# A nanobody against PTS fructose transporter subunit IIB

Our target is PTS fructose transporter subunit IIB, from Bacillota.

Target sequence: MKLVVVTACLAGVAHSKMVAAALKKEAEARGHECFTEMQGGYNMTDRLSKDVCQAADVVIFAHAIAVANADRFNGKPIIKVPIDKAIRNIPALMDKAEEVYAQQQK

Starting nanobody, numbered sequentially along the chain: QVQLVESGGGLVQAGGSLRLSCAASGFTFDDYRTAWFRRAPGKEREFVAAIIGSRGATFYTDSVKGRFTISRDHAKNTVSLQMNSLRPEDTAVYYCATRKLYESEYYWGQGTRVTVSA

Predicted starting complex, target first:
């Protein structure tokens, strides 16, 4: 599946980078494509294009603040999780993403 | 409790096929992520294929996609891996593994050896 992960947290919090990297590693270890975007800190990355966002099968928001430009994900199944919970629950969060994907495929 | 026993490994020429089987007991497939992993000599164990939950969604690593098919049979309590168009790079010990959804621990079988000769 194609997965998009957006992390959004306050400036200077290393959790955003750790969570994005850990989710990407877990997704790729399970055979998924994974694109990441970090918002709201000095680890911030450029925003993913609307084409990438609209090609996603499942979206994860791992956040402590509101995700900017969330309209790029309109019509996509979005899993929202507090960033502090995401870092402690990487395998379970990926299990949920896979189940959400399966529900979309019927 | 949970038990997994692999079979079906062997020696095969490149381009050939093998079917691995995993006899499972002590759990219900519907609540579990059941997968095949492999370990090539001198390498870390890697994911191959999975079949998941009540819907039976399947996922594959890129290098086996289109060549390998994971399936399960609830009546026989087995998970199978049909391996077609085998390559020397597929040479490994293949492990059946299962993990209850939303838990962290995998249960592992003992493994079955697959050797693909040029």
């Amino acid at each position: 599946m194609k997965l998009v992960v957006v992390t959004a947290c306050l400036a200077g919090v290393a959790h955003s980078k750790m969570v994005a990297a850990a989710l990407k590693k877990e997704a790729e270890a399970r055979g998924h494509e994974c694109f990441t975007e970090m918002q709201g800190g000095y680890n911030m990355t450029d925003r993913l294009s609307k084409d990438v966002c609209q090609a996603a099968d499942v979206v994860i928001f791992a956040h402590a603040i509101a995700v900017a430009n969330a309209d790029r994900f309109n019509g996509k199944p979005i899993i929202k999780v507090p960033i502090d919970k995401a870092i402690r629950n990487i395998p379970a969060l990926m299990d949920k993403a896979e189940e959400v994907y399966a529900q979309q495929q019927k | 409790q949970v038990q997994l026993v692999e079979s079906g490994g062997g020696l095969v020429q490149a381009g050939g096929s093998l079917r691995l089987s995993c006899a499972a007991s002590g759990f219900t497939f519907d609540d579990y992520r059941t997968a095949w992993f492999r370990r090539a000599p001198g390498k870390e164990r890697e994911f191959v294929a999975a079949i998941i939950g009540s819907r039976g969604a399947t996922f594959y690593t890129d290098s086996v996609k289109g060549r390998f098919t994971i399936s399960r049979d609830h009546a026989k309590n087995t998970v199978s891996l049909q391996m077609n168009s085998l390559r020397p790079e597929d040479t490994a010990v293949y492990y059946c593994a299962t993990r209850k959804l939303y838990e962290s621990e995998y249960y592992w079988g003992q493994g079955t050896r697959v050797t693909v000769s040029a």

Every structure and binding effect we discuss is computed rather than measured.

## The CDR loops

We begin in the binder's CDR3 by changing glutamate 103 to lysine. Glu103 has no stable partner on the target. At a first look, the mutation seems neutral for predicted binding. The lysine only grazes the target's Pro91, so this position is probably too peripheral for charge to matter. The starting design remains our parent sequence, the best so far and the one we build on.

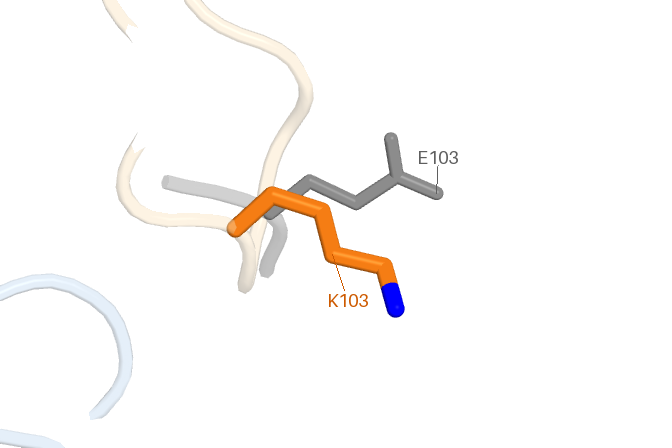
Glutamate 103 to lysine, with the old side chain gray and the new one orange; target residues, otherwise blue, are too distant to appear. The close-ups each come from a single predicted structure, whose polar contacts are dashed; some don't hold up in repeat predictions, and the text doesn't count them.

Next we pair arginine 33 to glutamine, in CDR1, with isoleucine 52 to tyrosine, in CDR2. Arg33 forms a salt bridge with the target's Glu98 and lies against its Arg30, despite their like charges. Ile52 also touches that glutamate. The pair is predicted to be very harmful to binding, and we drop it. No reliable bound structure emerges. A lost bridge or a crowding ring could each be responsible.

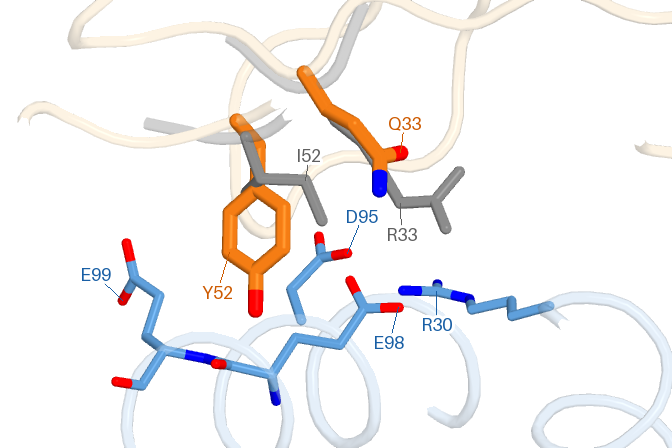
Arginine 33 to glutamine and isoleucine 52 to tyrosine, overlaid on the parent's pose near target Arg30 and Glu98.

In CDR3, we try arginine 99 to aspartate with tyrosine 102 to histidine. Arg99 makes a salt bridge to the target's Asp95, close to its Arg30. Tyr102 lies across target Ala92, Asp95, Lys96 and Glu99, with a backbone hydrogen bond to Asp95 and another hydrogen bond to Glu99. Predicted binding decreases sharply, so the parent sequence stands. The variant cannot be placed with confidence. Aspartate may repel the target's Asp95, and histidine may cover less of the helix, but we cannot separate the two.

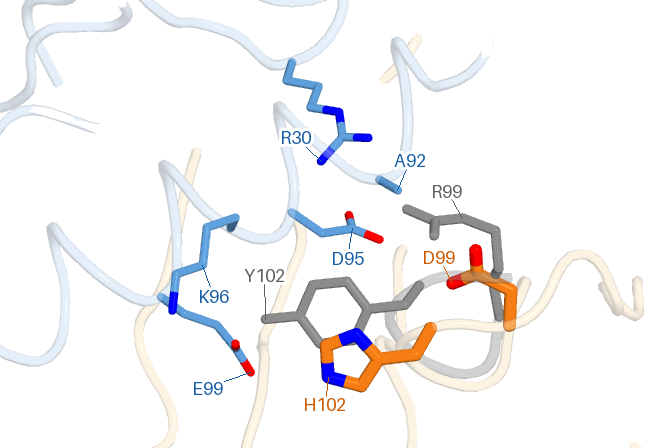
Arginine 99 to aspartate and tyrosine 102 to histidine, overlaid on the parent's pose near target Arg30, Ala92, Asp95, Lys96 and Glu99.

Now consider arginine 55 to leucine, in CDR2, where the arginine rests on the target's Ala102 and Gln103. Were the binder to take this on, we would expect better binding. Leucine keeps both contacts and also reaches the target's Lys106. A nonpolar side chain plausibly suits the alanine better, and it removes a positive charge near that lysine. Leu55 joins the parent sequence.

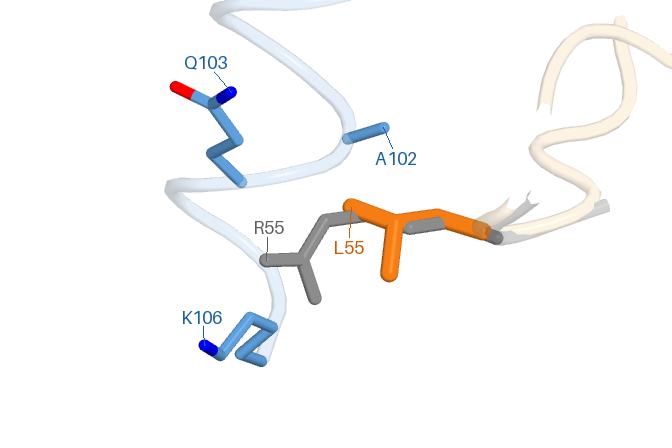
Arginine 55 to leucine, beside target Ala102, Gln103 and Lys106.

## Around the target's Asp95 and Glu98

What about arginine 33 to lysine, which keeps the charge that pairs with the target's Glu98? After this mutation, the target is predicted to be bound far less well than by the parent sequence, which we keep. No dependable pose is found. Charge alone appears insufficient, perhaps because lysine lacks arginine's reach and its flat, hydrogen-bonding guanidinium group.

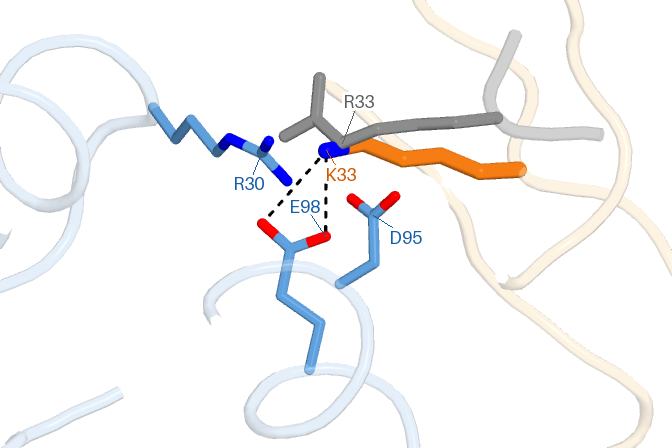
Arginine 33 to lysine, with target Arg30, Asp95 and Glu98.

The next round changes leucine 101 to arginine, at a CDR3 position that leans on the target's Asp95. The computed verdict is strongly unfavorable, and leucine stays. You might expect arginine to welcome an acidic neighbor, but the binder finds no convincing placement. Possibly the long, charged chain fits poorly where the binder's Arg99 already engages that aspartate.

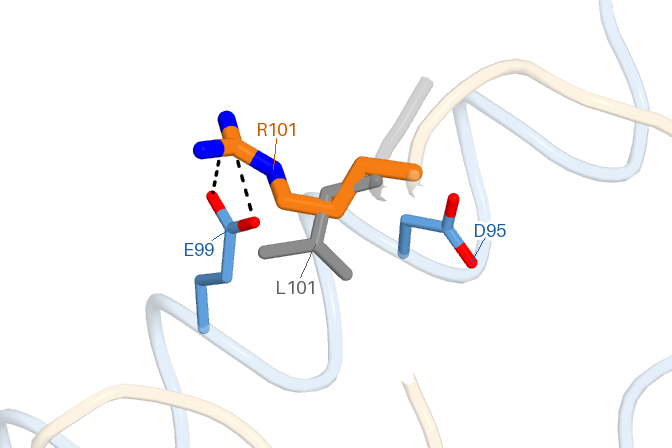
Leucine 101 to arginine, with target Asp95 and Glu99.

We then take arginine 99 to tryptophan, replacing the salt-bridge partner of the target's Asp95. In the prediction this seems to hurt binding badly, and we set it aside. The bound arrangement becomes uncertain. A bulky neutral ring cannot supply the ion pair, which is the likely problem.

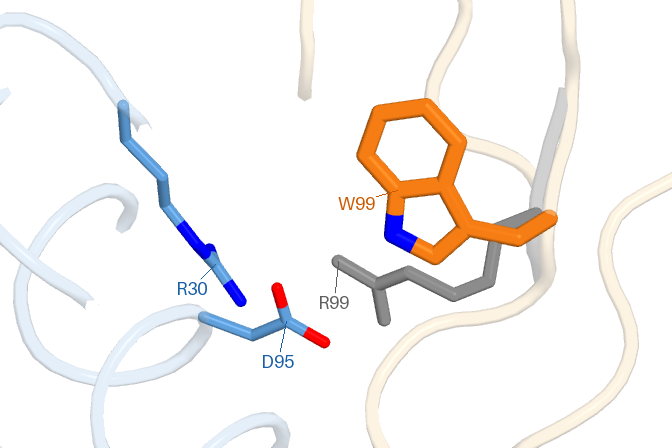
Arginine 99 to tryptophan, overlaid on the parent's pose beside target Arg30 and Asp95.

Changing arginine 33 to glycine removes the side chain that spans the target's Arg30 and Glu98. For modelled binding, this is highly damaging, and we retain arginine. There is no trustworthy complex to inspect, but glycine presumably gives up both interactions and may loosen the backbone too.

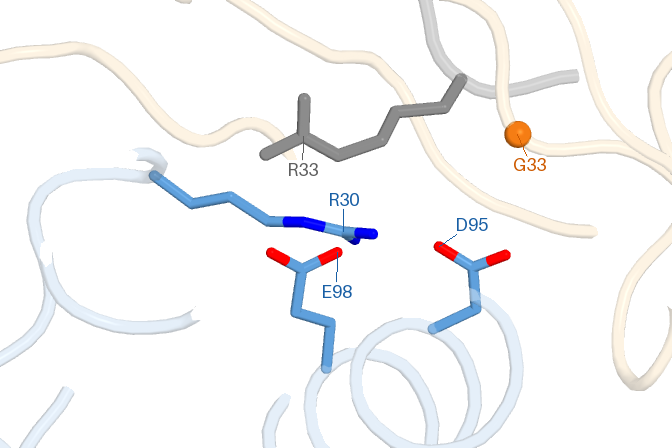
Arginine 33 to glycine, with target Arg30, Asp95 and Glu98.

Now we combine arginine 33 to phenylalanine with tyrosine 102 to phenylalanine. The arginine bridges to the target's Glu98, while the tyrosine lies along the same helix and hydrogen-bonds to Asp95 and Glu99. The predicted change is a large decrease in binding, so neither is kept. No clear pose remains. We have removed a charge and a hydroxyl together, so the hydroxyl's own worth stays unknown.

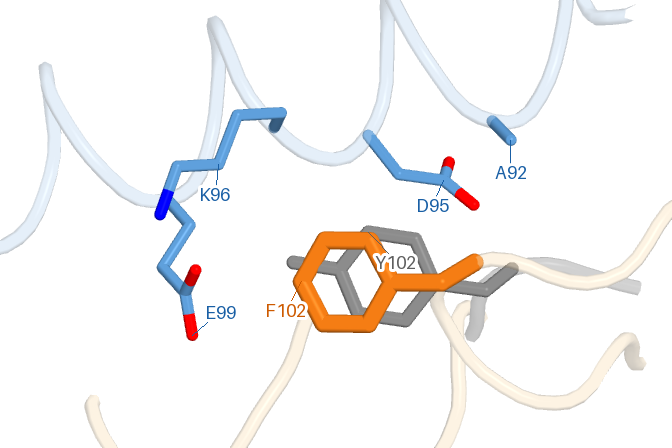
Tyrosine 102 to phenylalanine, with target Ala92, Asp95, Lys96 and Glu99.

## CDR2 and CDR3 along the target's C-terminal helix

We turn to glycine 53 to proline, at a CDR2 position with no lasting target contact. If the binder adopted it, we would expect about the same binding. Proline makes no lasting contact either, and the loop apparently tolerates its rigidity without gaining from it. The parent sequence keeps glycine.

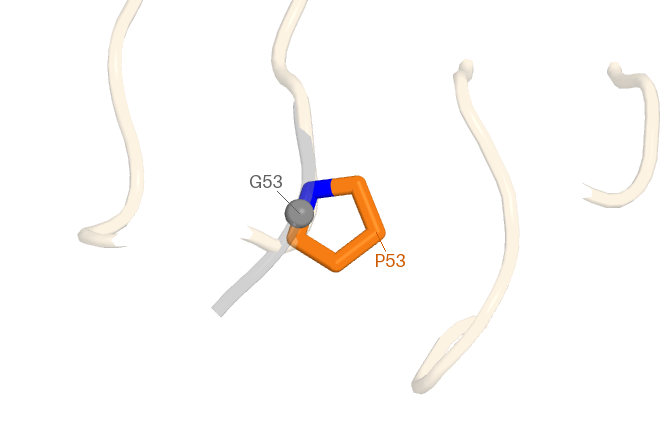
Glycine 53 to proline, with no target residue near enough to draw.

In the same loop, we try serine 54 to arginine with alanine 57 to valine. Ser54 has no regular partner, and Ala57 touches the target's Ala102. Following these mutations, the target is predicted to be bound better, and both go forward. Arg54 also lacks a regular partner, while Val57 now meets the target's Tyr101 as well as Ala102. Added nonpolar packing is a reasonable explanation, though this round cannot assign the credit to either mutation.

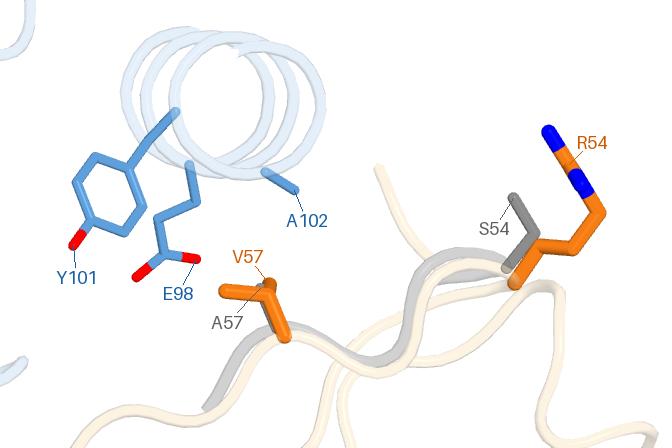
Serine 54 to arginine and alanine 57 to valine, with target Glu98, Tyr101 and Ala102.

Back in CDR3, we change arginine 99 to lysine, at the salt bridge to the target's Asp95 and near its Arg30. The prediction is favorable, and Lys99 enters the parent sequence. Both the bridge and the nearby like charge persist, so the contacts do not explain the gain. Perhaps the smaller charged tip sits more easily beside the target's arginine.

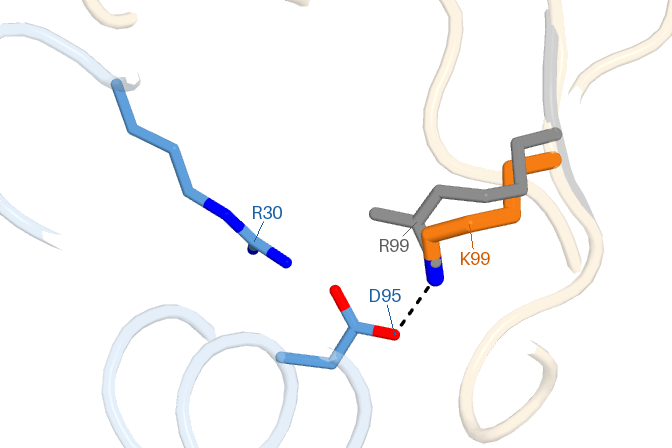
Arginine 99 to lysine, with target Arg30 and Asp95.

Next come valine 57 to alanine and leucine 101 to proline. Val57 contacts the target's Tyr101 and Ala102, and Leu101 contacts its Asp95. Together they seem to weaken computed binding greatly, and we discard them. Alanine keeps only the Ala102 contact, and proline has no steady hold on the target. Elsewhere, the binder's Leu55 loses target Ala102 and Gln103, and its Phe59 loses target Met1. That suggests a wider shift in the interface, possibly from proline reshaping CDR3 as CDR2 loses some packing.

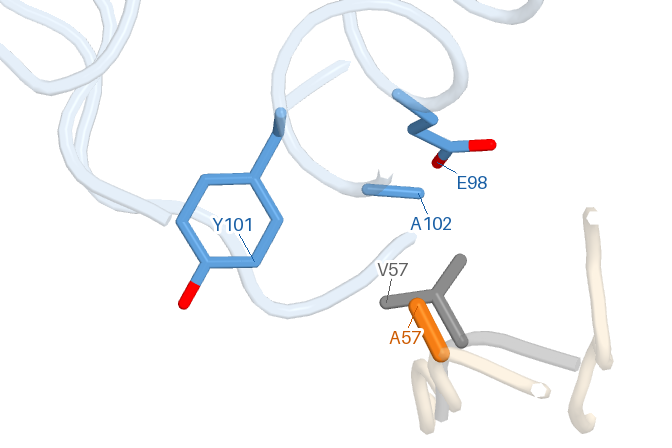
Valine 57 to alanine, with target Glu98, Tyr101 and Ala102.

## Around the target's Arg30 and His32

Arginine 33 to leucine puts a hydrophobic residue where arginine touches the target's Arg30 and pairs with its Glu98. This is predicted to be severely detrimental to binding, and we leave it behind. The complex has no well-defined pose, which suggests that nonpolar bulk cannot stand in for the salt bridge.

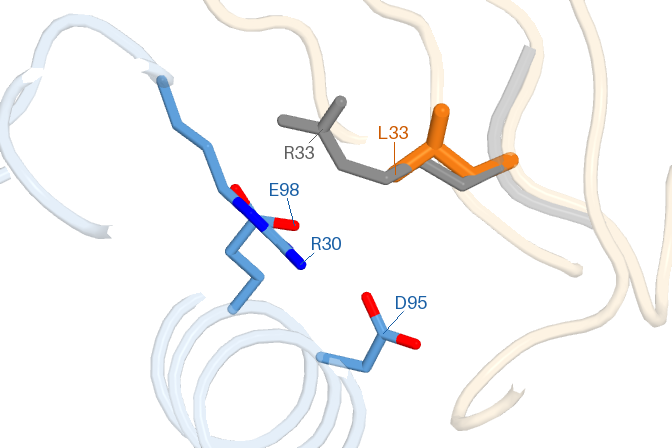
Arginine 33 to leucine, overlaid on the parent's pose near target Arg30, Asp95 and Glu98.

Arginine 33 to asparagine offers those same two target residues a small polar group. Were we to adopt it, the expected result would be a large loss of binding, so we do not. Again the placement is unreliable. Asparagine can donate hydrogen bonds, but it is neutral and probably too short to reach the glutamate.

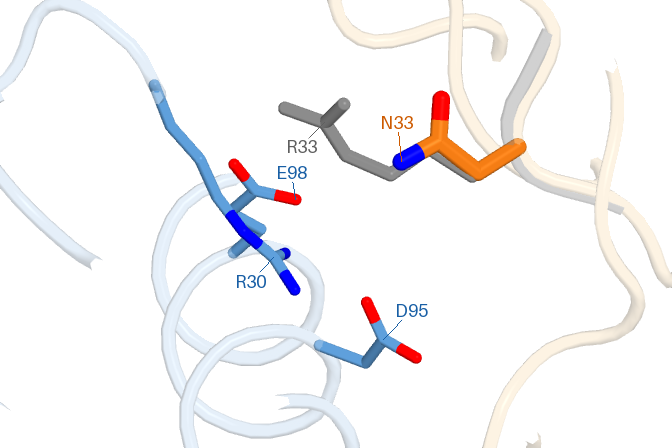
Arginine 33 to asparagine, overlaid on the parent's pose near target Arg30, Asp95 and Glu98.

Now take phenylalanine 59 to arginine, in CDR2. The ring sits among the target's Met1, His32, Glu98 and Tyr101. With this mutation, the target is predicted to be held far more weakly than by the parent sequence, so phenylalanine stays. No credible pose emerges. This patch probably needs a nonpolar ring more than it needs another partner for the glutamate.

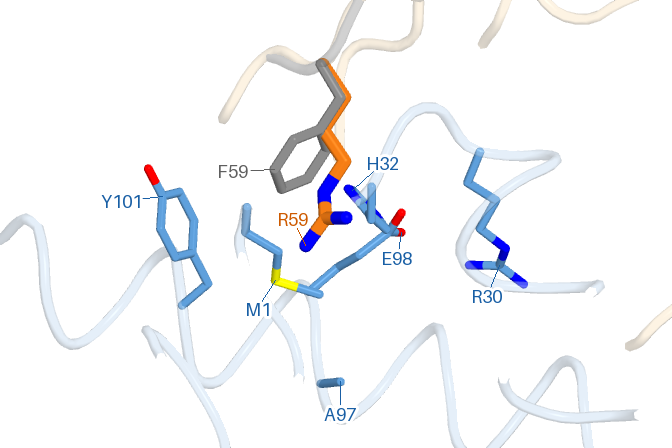
Phenylalanine 59 to arginine, overlaid on the parent's pose near target Met1, His32, Glu98 and Tyr101.

Lysine 99 to tyrosine replaces the amine that pairs with the target's Asp95. The modelled effect is very unfavorable, and we keep lysine. We cannot say where this variant would sit. As with tryptophan, the likely lesson is that an aromatic ring does not replace a positive charge here.

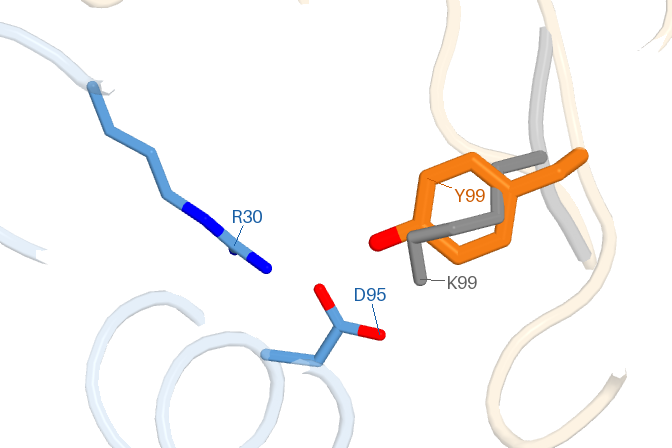
Lysine 99 to tyrosine, overlaid on the parent's pose beside target Arg30 and Asp95.

Arginine 33 to aspartate reverses the charge beside the target's Arg30 and Glu98. Predicted binding falls steeply, and the parent sequence stands. No bound arrangement is convincing. Any attraction to the target's arginine is presumably outweighed by losing the bridge and placing an acid near its glutamate.

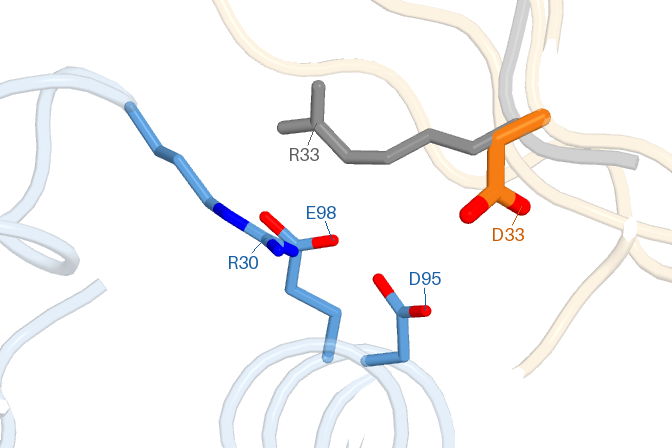
Arginine 33 to aspartate, overlaid on the parent's pose near target Arg30, Asp95 and Glu98.

## The interface as a whole

Our best design carries arginine 55 to leucine, serine 54 to arginine, alanine 57 to valine and arginine 99 to lysine. It is predicted to bind far better than the starting nanobody, and its interface is modelled with confidence.

Final sequence: QVQLVESGGGLVQAGGSLRLSCAASGFTFDDYRTAWFRRAPGKEREFVAAIIGRLGVTFYTDSVKGRFTISRDHAKNTVSLQMNSLRPEDTAVYYCATKKLYESEYYWGQGTRVTVSA

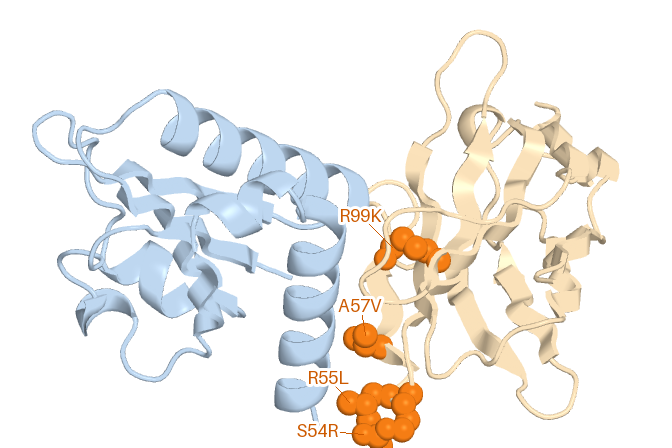
The final complex, with the target pale blue, the binder pale orange and side chains that differ from the start as orange spheres.

So what does this target want? The predictions favor two specific positive side chains facing its acidic helix. At binder position 33, opposite target Glu98, they favor arginine over every replacement tried, even lysine. At position 99, opposite target Asp95, they favor lysine, with arginine second.

Around those salt bridges, they favor nonpolar and aromatic packing. The binder's Leu55 and Val57 cover the area around target Ala102, Phe59 sits by target His32 and Tyr101, and Leu101 rests on target Asp95. Val57 arrives together with Arg54, so their separate contributions remain open. The binder's Ile52 and Tyr102 also line the helix, and its framework Phe47 meets target Arg30 and Gly31, although none of these is tested alone.

The predictions argue against replacing the binder's Arg33, putting aromatic rings at 99, or introducing arginine at 59 or 101 simply because an acid is nearby. Proline at 101 is also suspect, though we see it only alongside another mutation.